Our target is a Nudix hydrolase domain-containing protein from the unclassified Parcubacteria group, or possibly one domain of it: MITHQRHFACAVICRRTREGLQALVFESVTTNPRTGRAGKIKLKFPGGMQKGLETAFETMTREVQEETGLKVTGARRVYERESPENRKIIQFGFLVEIDDCTGVLHTRGMRDGNTTLSKPTWVDVRVILRGGLIDNHHRMFLAALRDFRRC

We start from this 72-residue helical minibinder: MDEYDRQIERMSDEELKDFIARIARDEDNEEVVRRIRGKKELTPAQKEALKEIIRRKYRYNPRVVERLLRII

Predicted starting complex, target first:
């Protein structure tokens, strides 16, 4: 039984190129506030926590627009699971094809507290698979790849 | 009272119906969305399915559940 009060929602935004399948990610670096030292570069999909009474799709689209500049017009929910760290938070993942987006990608990164995010960047899914995703994005990514191959 | 309780308490009947339609859209139930947007009655089966979704999703927010179920 799923028990949750709030949710986290992310998008795996994909495009096909001549060289293969790519997904839109940020490079993320978090600085340890105690030492001032930067941590490892990790990859993160666009997304974030619910604000107010929005649905999972609304959380995803708001966060995607804020972080990337893209407006999502269609998506398929491919992942839904309780957070292992907090059962009151449910994690949603959406598969989004770039053709179901409008808008223009941001060309600059951003700061979020102790974390610096790169500009949104297309990365080959095989590179993403080899690691570097932040912990809670890996299972969502695998679900999105499996669902994409069925299409 | 938490933030979600304050938000749901301020909503008009029209805002509550809009929220219900958005929940249905998130569940990929286009028929329910179309009926709510067209101000048509839901079937008894549609009502029960939607209430079950709402009870599950908002079980930690009983005020949200109460307000939404009353409108359905």
């Amino acid at each position: 039984m799923i028990t949750h009060q709030r949710h986290f929602a992310c998008a795996v935004i994909c495009r096909r190129t001549r060289e293969g399948l790519q997904a839109l990610v940020f490079e993320s670096v978090t600085t340890n506030p105690r030492t001032g030292r930067a941590g490892k570069i990790k990859l993160k999909f666009p997304g974030g926590m619910q604000k107010g009474l929005e649905t999972a799709f609304e959380t995803m689209t708001r966060e995607v627009q804020e972080e990337t500049g893209l407006k999502v017009t269609g998506a398929r929910r491919v992942y839904e699971r309780e957070s292992p760290e907090n059962r009151k938070i449910i994690q949603f993942g959406f598969l989004v094809e770039i053709d179901d987006c409008t808008g223009v990608l941001h060309t600059r990164g951003m700061r979020d507290g102790n974390t610096t995010l790169s500009k949104p960047t297309w990365v080959d899914v095989r590179v993403i698979l080899r690691g570097g995703l932040i912990d809670n994005h890996h299972r969502m990514f695998l679900a999105a790849l499996r669902d994409f191959r069925r299409c | 009272m938490d933030e979600y309780d304050r938000q749901i308490e301020r909503m008009s009947d029209e805002e509550l119906k809009d929220f219900i339609a958005r929940i249905a859209r998130d569940e990929d139930n286009e028929e329910v969305v179309r009926r709510i947007r067209g101000k048509k009655e839901l079937t008894p089966a549609q009502k029960e399915a939607l209430k079950e979704i709402i009870r599950r999703k908002y079980r930690y927010n009983p005020r949200v559940v109460e307000r939404l179920l009353r409108i359905i």

The site takes in the target's L53 loop, the helix just after it, and nearby strands and loops. The binder's Y4, Q7, I8 and F19 gather around L53, while its R22, D26 and E27 face the target's E58, T55 and R77. Every structure and outcome here is a model's prediction, not an experimental result.

We begin with Y60Q and V64S, and the mutant ranks worse than the start. The binder's loop residue Y60 rests against the target's H4, Q5 and K88, and V64, in helix 5, grazes L53. Both replacements give up nonpolar surface, but the mutant has no reliable pose to show which matters.

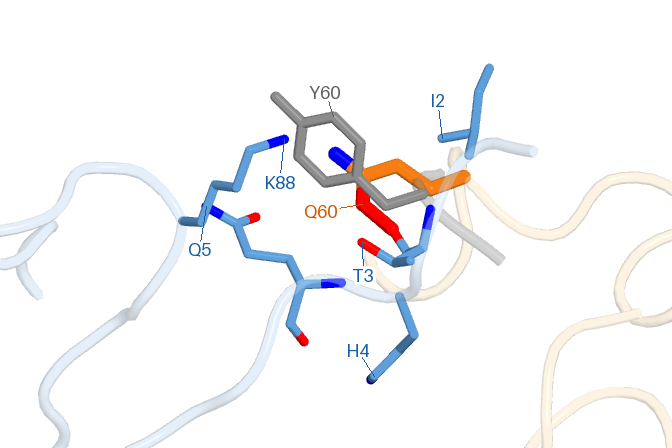
Y60Q near the target's H4, Q5 and K88, with the old side chain gray, the new one orange and target residues blue. Only one of the repeated predictions is pictured each time, with dashes for its possible hydrogen bonds; some don't hold up in repeat predictions, and the text doesn't count them.

With Q7W and F19I, predicted binding is weaker. Q7, in helix 1, hydrogen-bonds to the backbone of the target's L53, and F19, in helix 2, lies against that leucine. A bulky indole and a beta-branched side chain may fit poorly here, though the modelled pose is uncertain.

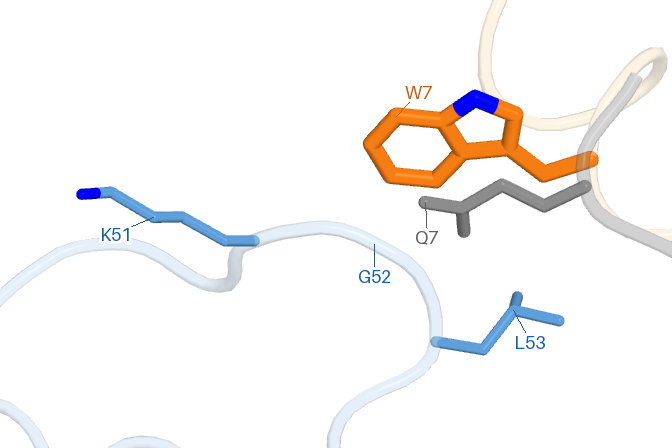
Q7W beside the target's K51, G52 and L53.

Next come I8F and D26K, and predicted affinity decreases. I8, in helix 1, touches the target's L53. D26, in helix 2, accepts a hydrogen bond from the backbone of the target's F57, which a lysine side chain cannot do. No dependable pose emerges, so that explanation is an inference.

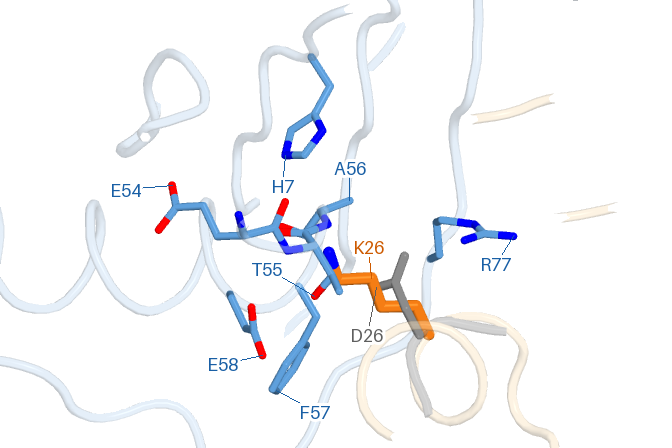
D26K, laid onto the earlier design's pose, near the target's T55, A56, F57 and R77.

The pair R56Q and Y58V ranks worse. Neither helix 4 residue keeps steady contact with the target, yet the mutant cannot be placed with confidence. The contacts don't explain this.

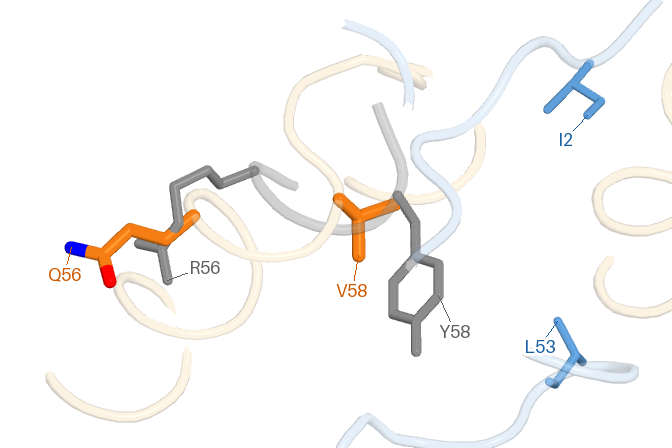
R56Q and Y58V with the target's I2 and L53.

For Y4F with R59N, predicted binding weakens. Y4, in helix 1, hydrogen-bonds to the target's R6 and Q50, while R59, in a loop, has no regular partner. Losing the tyrosine hydroxyl could matter, but the pose is unreliable and the replacements aren't separated.

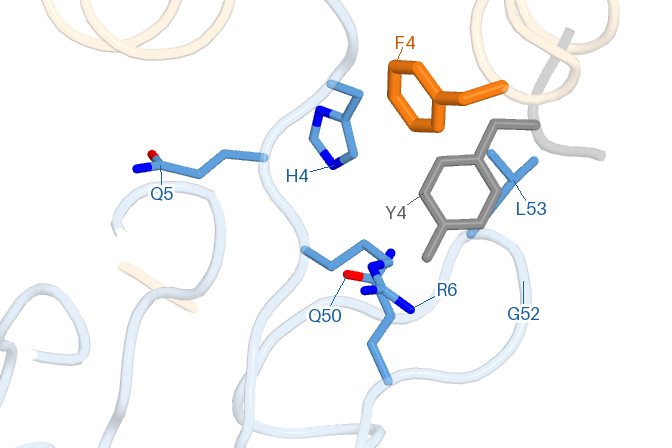
Y4F among the target's R6, Q50, G52 and L53.

Now take D26L alone: predicted affinity falls. Leucine is close to aspartate in shape but cannot accept the hydrogen bond from the target's F57 backbone. Although the new pose is uncertain, this suggests that the position needs polar chemistry.

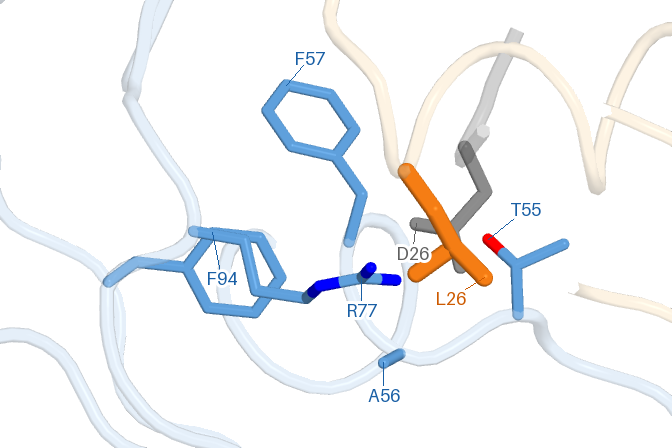
D26L by the target's T55, A56, F57 and R77.

Combining F19V and R22A gives a mutant that ranks worse. Valine offers the target's L53 less surface than phenylalanine, and alanine cannot keep the salt bridge from helix 2 to the target's E58. Either could contribute, and there is no trustworthy pose to consult.

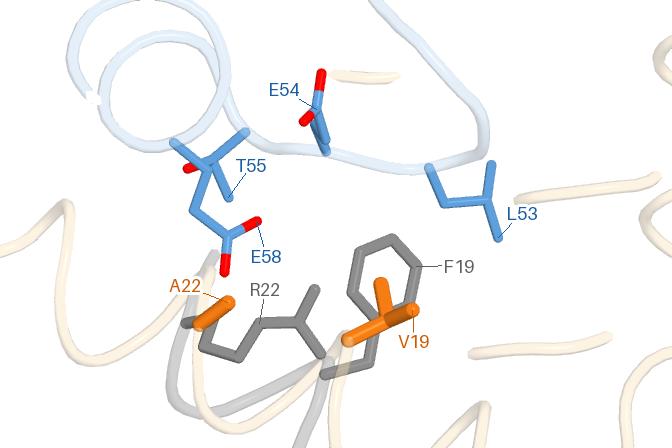
R22A and F19V with the target's L53, T55 and E58.

I8R and R22P together weaken predicted binding. One puts a charge beside the target's greasy L53. The other removes the bridge to E58 and puts proline in a helix, where it is usually disruptive. The binding mode is left unresolved.

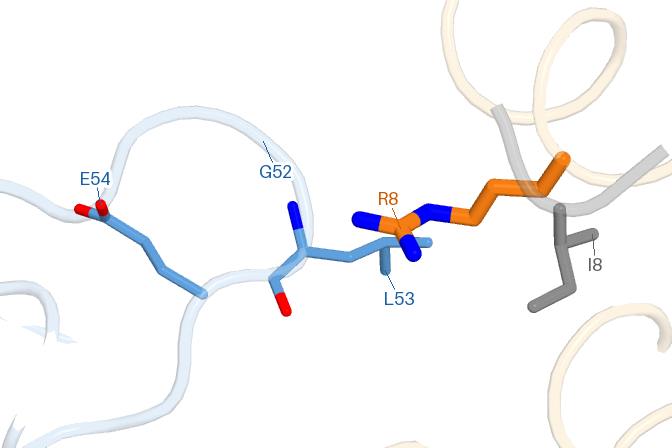
I8R, laid onto the earlier design's pose, near the target's G52, L53 and E54.

With F19L and K51R, the ranking is essentially unchanged. Leucine still meets the target's L53, and position 51, in helix 4, has no steady contact either way. Position 19 apparently doesn't need a ring. The start remains the running best.

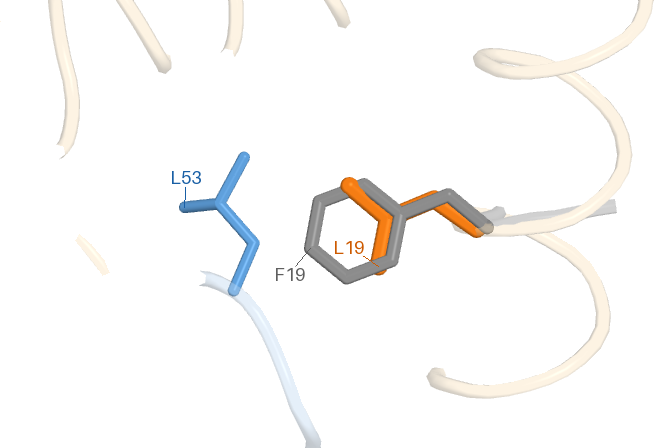
F19L next to the target's L53.

I8M by itself lowers predicted affinity. Methionine is hydrophobic too, but longer and more flexible, so isoleucine's particular shape may be what suits the target's L53. The mutant's placement is too doubtful to confirm that.

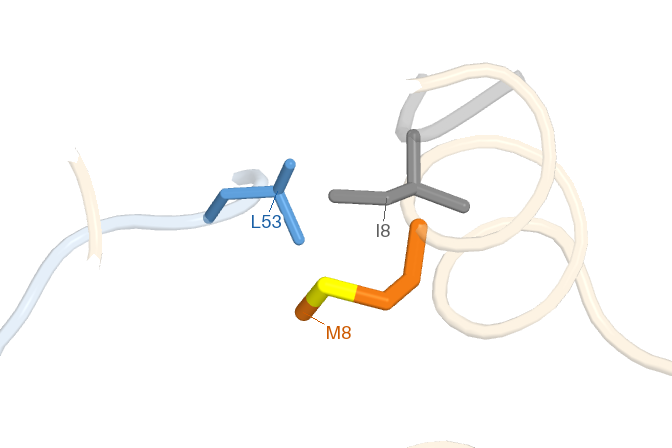
I8M next to the target's L53.

We turn to D28G and K57R, and predicted binding is much stronger. Loop position 28 has no steady target contact before or after. In helix 4, K57 merely sits near the target's like-charged R77. Arginine stays near it, but also lies against F92 and makes a backbone hydrogen bond to Q5. Elsewhere, the binder's D2 gains a salt bridge to R6, and its D26 and R59 reach the target's A56 and E82.

Arginine's flat guanidinium group suits an aromatic neighbor, though glycine may also help by letting the loop adjust. Both are carried forward in the new running best.

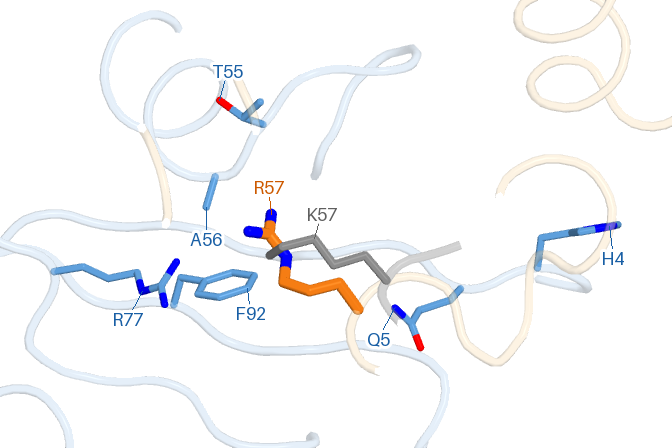
K57R among the target's Q5, R77 and F92.

On that background, E27R ranks worse. The helix 2 glutamate forms a salt bridge with the target's R77. Arginine finds the target's E80 instead, but brings positive charge next to R77, and the binder's D26 loses its own bridge to that residue. The new pairing seems not to cover the cost.

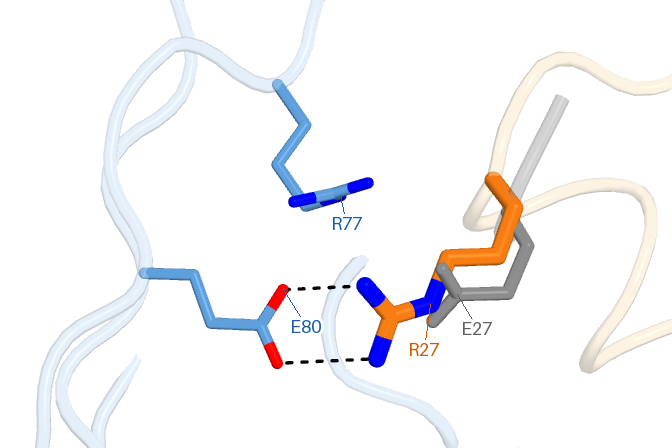
E27R with the target's R77 and E80.

With Y60E, predicted affinity drops sharply, and the pose becomes unreliable. Tyrosine lies against the target's Q5 and K88. Glutamate might in principle pair with that lysine, but the ring's packing appears to be worth more.

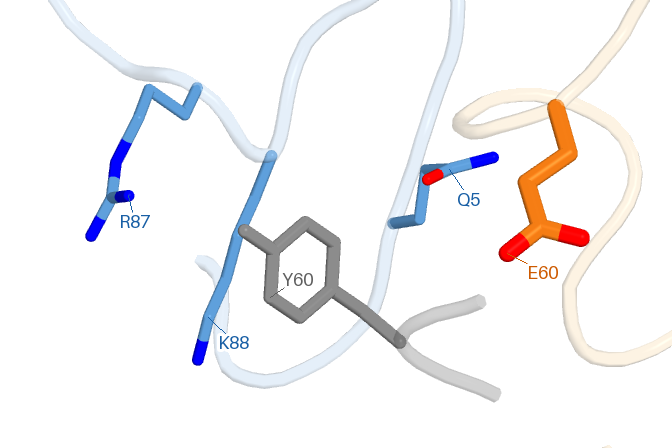
Y60E, laid onto the earlier design's pose, near the target's Q5, R87 and K88.

Y58L ranks far worse, with no convincing pose. This helix 4 tyrosine only brushes the target's Q5, so contacts hardly account for the loss. Since the earlier mutant with valine here also suffered, the ring may support the binder's own structure.

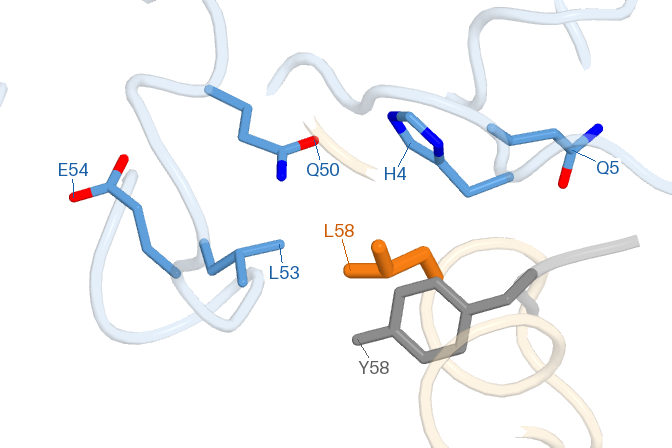
Y58L with the target's H4, Q5, Q50 and L53.

Next are R25Y and I53V, and predicted affinity increases. In helix 2, R25 has no lasting partner, whereas tyrosine settles against the target's F57. The binder's position 53, in helix 4, has no steady contact in either form. The aromatic pairing is a plausible cause, though it isn't isolated, and the D2 salt bridge and R57's bond to Q5 are lost. Both replacements join the running best.

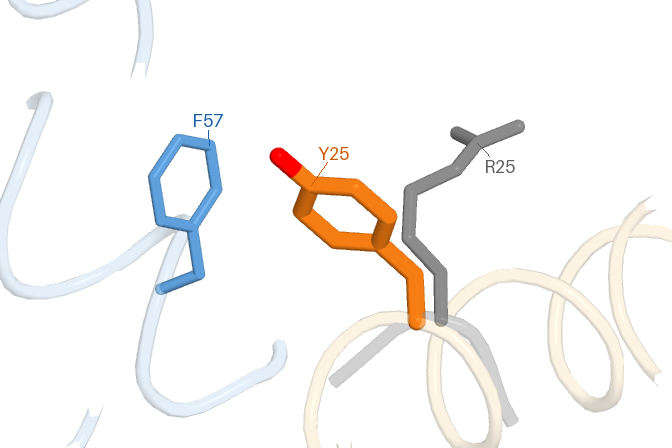
R25Y beside the target's F57.

R67A strengthens predicted binding and is kept as well. Neither side chain at this helix 5 position holds a target contact. However, the binder's D2 regains the target's R6 and its R57 regains Q5, while several contacts with H4 fade. The effect is presumably indirect, perhaps through alanine's preference for helices or the removal of a positive charge.

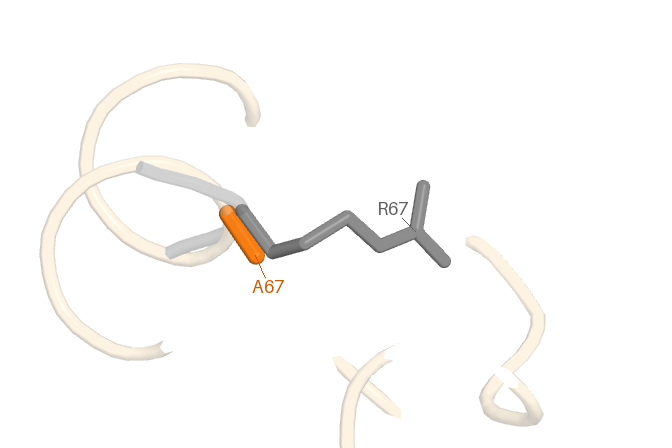
R67A, with no target residue close enough to be drawn.

When we make I8V and D26S, predicted binding is far weaker. The shorter valine loses hold of the target's L53. Serine keeps the contact with T55 and the hydrogen bond to the F57 backbone, but loses aspartate's bonds to the target's A56 and R77. Polarity alone may therefore be insufficient at position 26, although valine may share the blame.

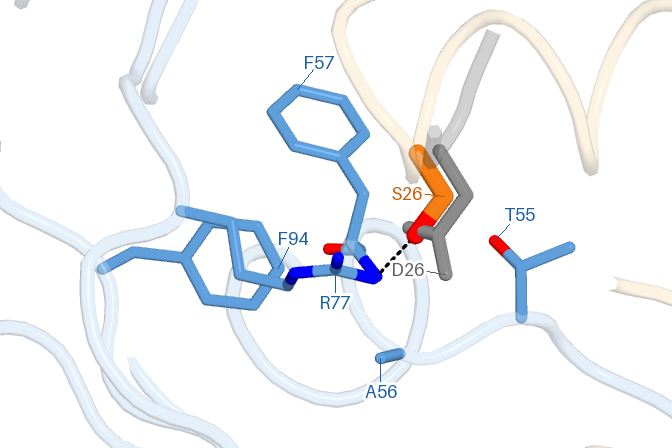
D26S by the target's T55, A56, F57 and R77.

D5E, in helix 1, ranks worse. Aspartate lightly touches the target's H4, and the longer glutamate has no steady contact. The binder also loses its D2 bridge to R6 and its R57 hydrogen bond to H7, so the added length may unsettle neighboring interactions.

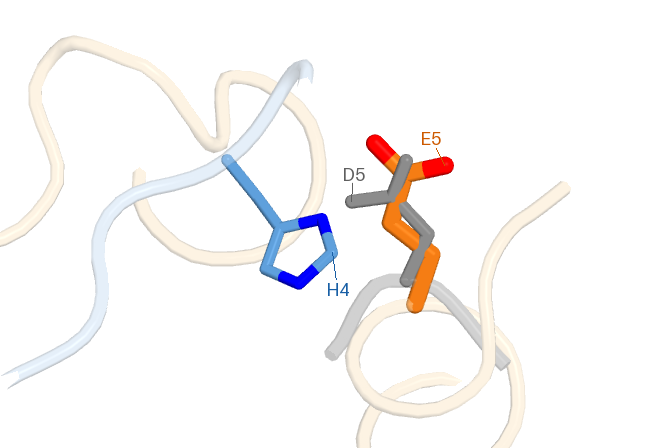
D5E near the target's H4.

With R57Y and Y60W, predicted affinity decreases greatly. Tyrosine at 57 still reaches the target's H7 and F92, and tryptophan at 60 still covers Q5 and K88 and adds R87. Yet both positions lose their backbone hydrogen bonds to Q5. The larger rings may keep the two main chains from meeting closely, though we can't say which is responsible.

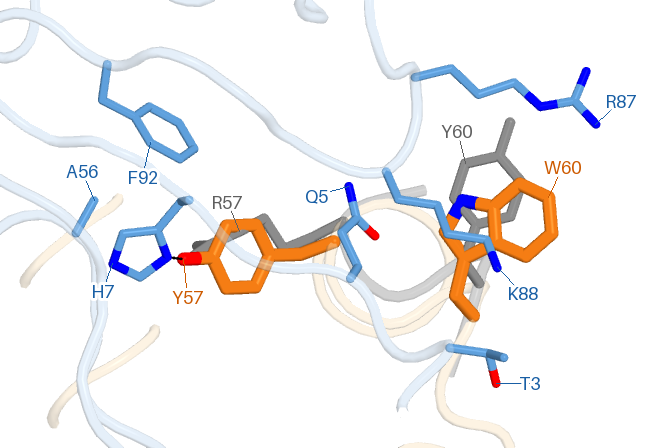
R57Y and Y60W among the target's Q5, H7, R87, K88 and F92.

The best design overall carries R25Y, D28G, I53V, K57R and R67A. It ranks far better than the start, and its predicted interface is confident: MDEYDRQIERMSDEELKDFIARIAYDEGNEEVVRRIRGKKELTPAQKEALKEVIRRRYRYNPRVVEALLRII

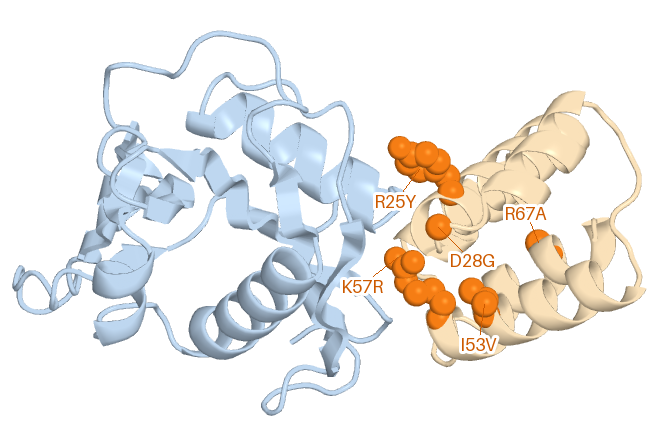
The final complex, with the target pale blue, the binder pale orange and side chains that differ from the start as orange spheres.

So what does this target want? Around its L53, the predictions favor a close-fitting cluster of binder residues: Y4, Q7 with its hydrogen bond to the loop backbone, isoleucine at 8, and phenylalanine or leucine at 19.

Along helix 2, they favor aspartate at 26, bonding to the backbone of the target's A56 and F57 and pairing with R77, alongside glutamate at 27 for that same arginine. The binder's R22 answers the target's E58, and an aromatic ring at 25 can lie against F57.

Farther along, they favor arginine at 57 against the target's H7 and F92, and tyrosine at 60 against Q5 and K88, with both keeping their backbone bonds to Q5. The binder's D2, R56 and R59 add salt bridges to the target's R6, E80 and E82.

The predictions argue against reshaping I8, removing the acids at 26 and 27, lengthening D5, or replacing the tyrosines at 58 and 60. Evidence from paired replacements is less certain, and as Y58L and R67A suggest, residues with little or no target contact still deserve attention.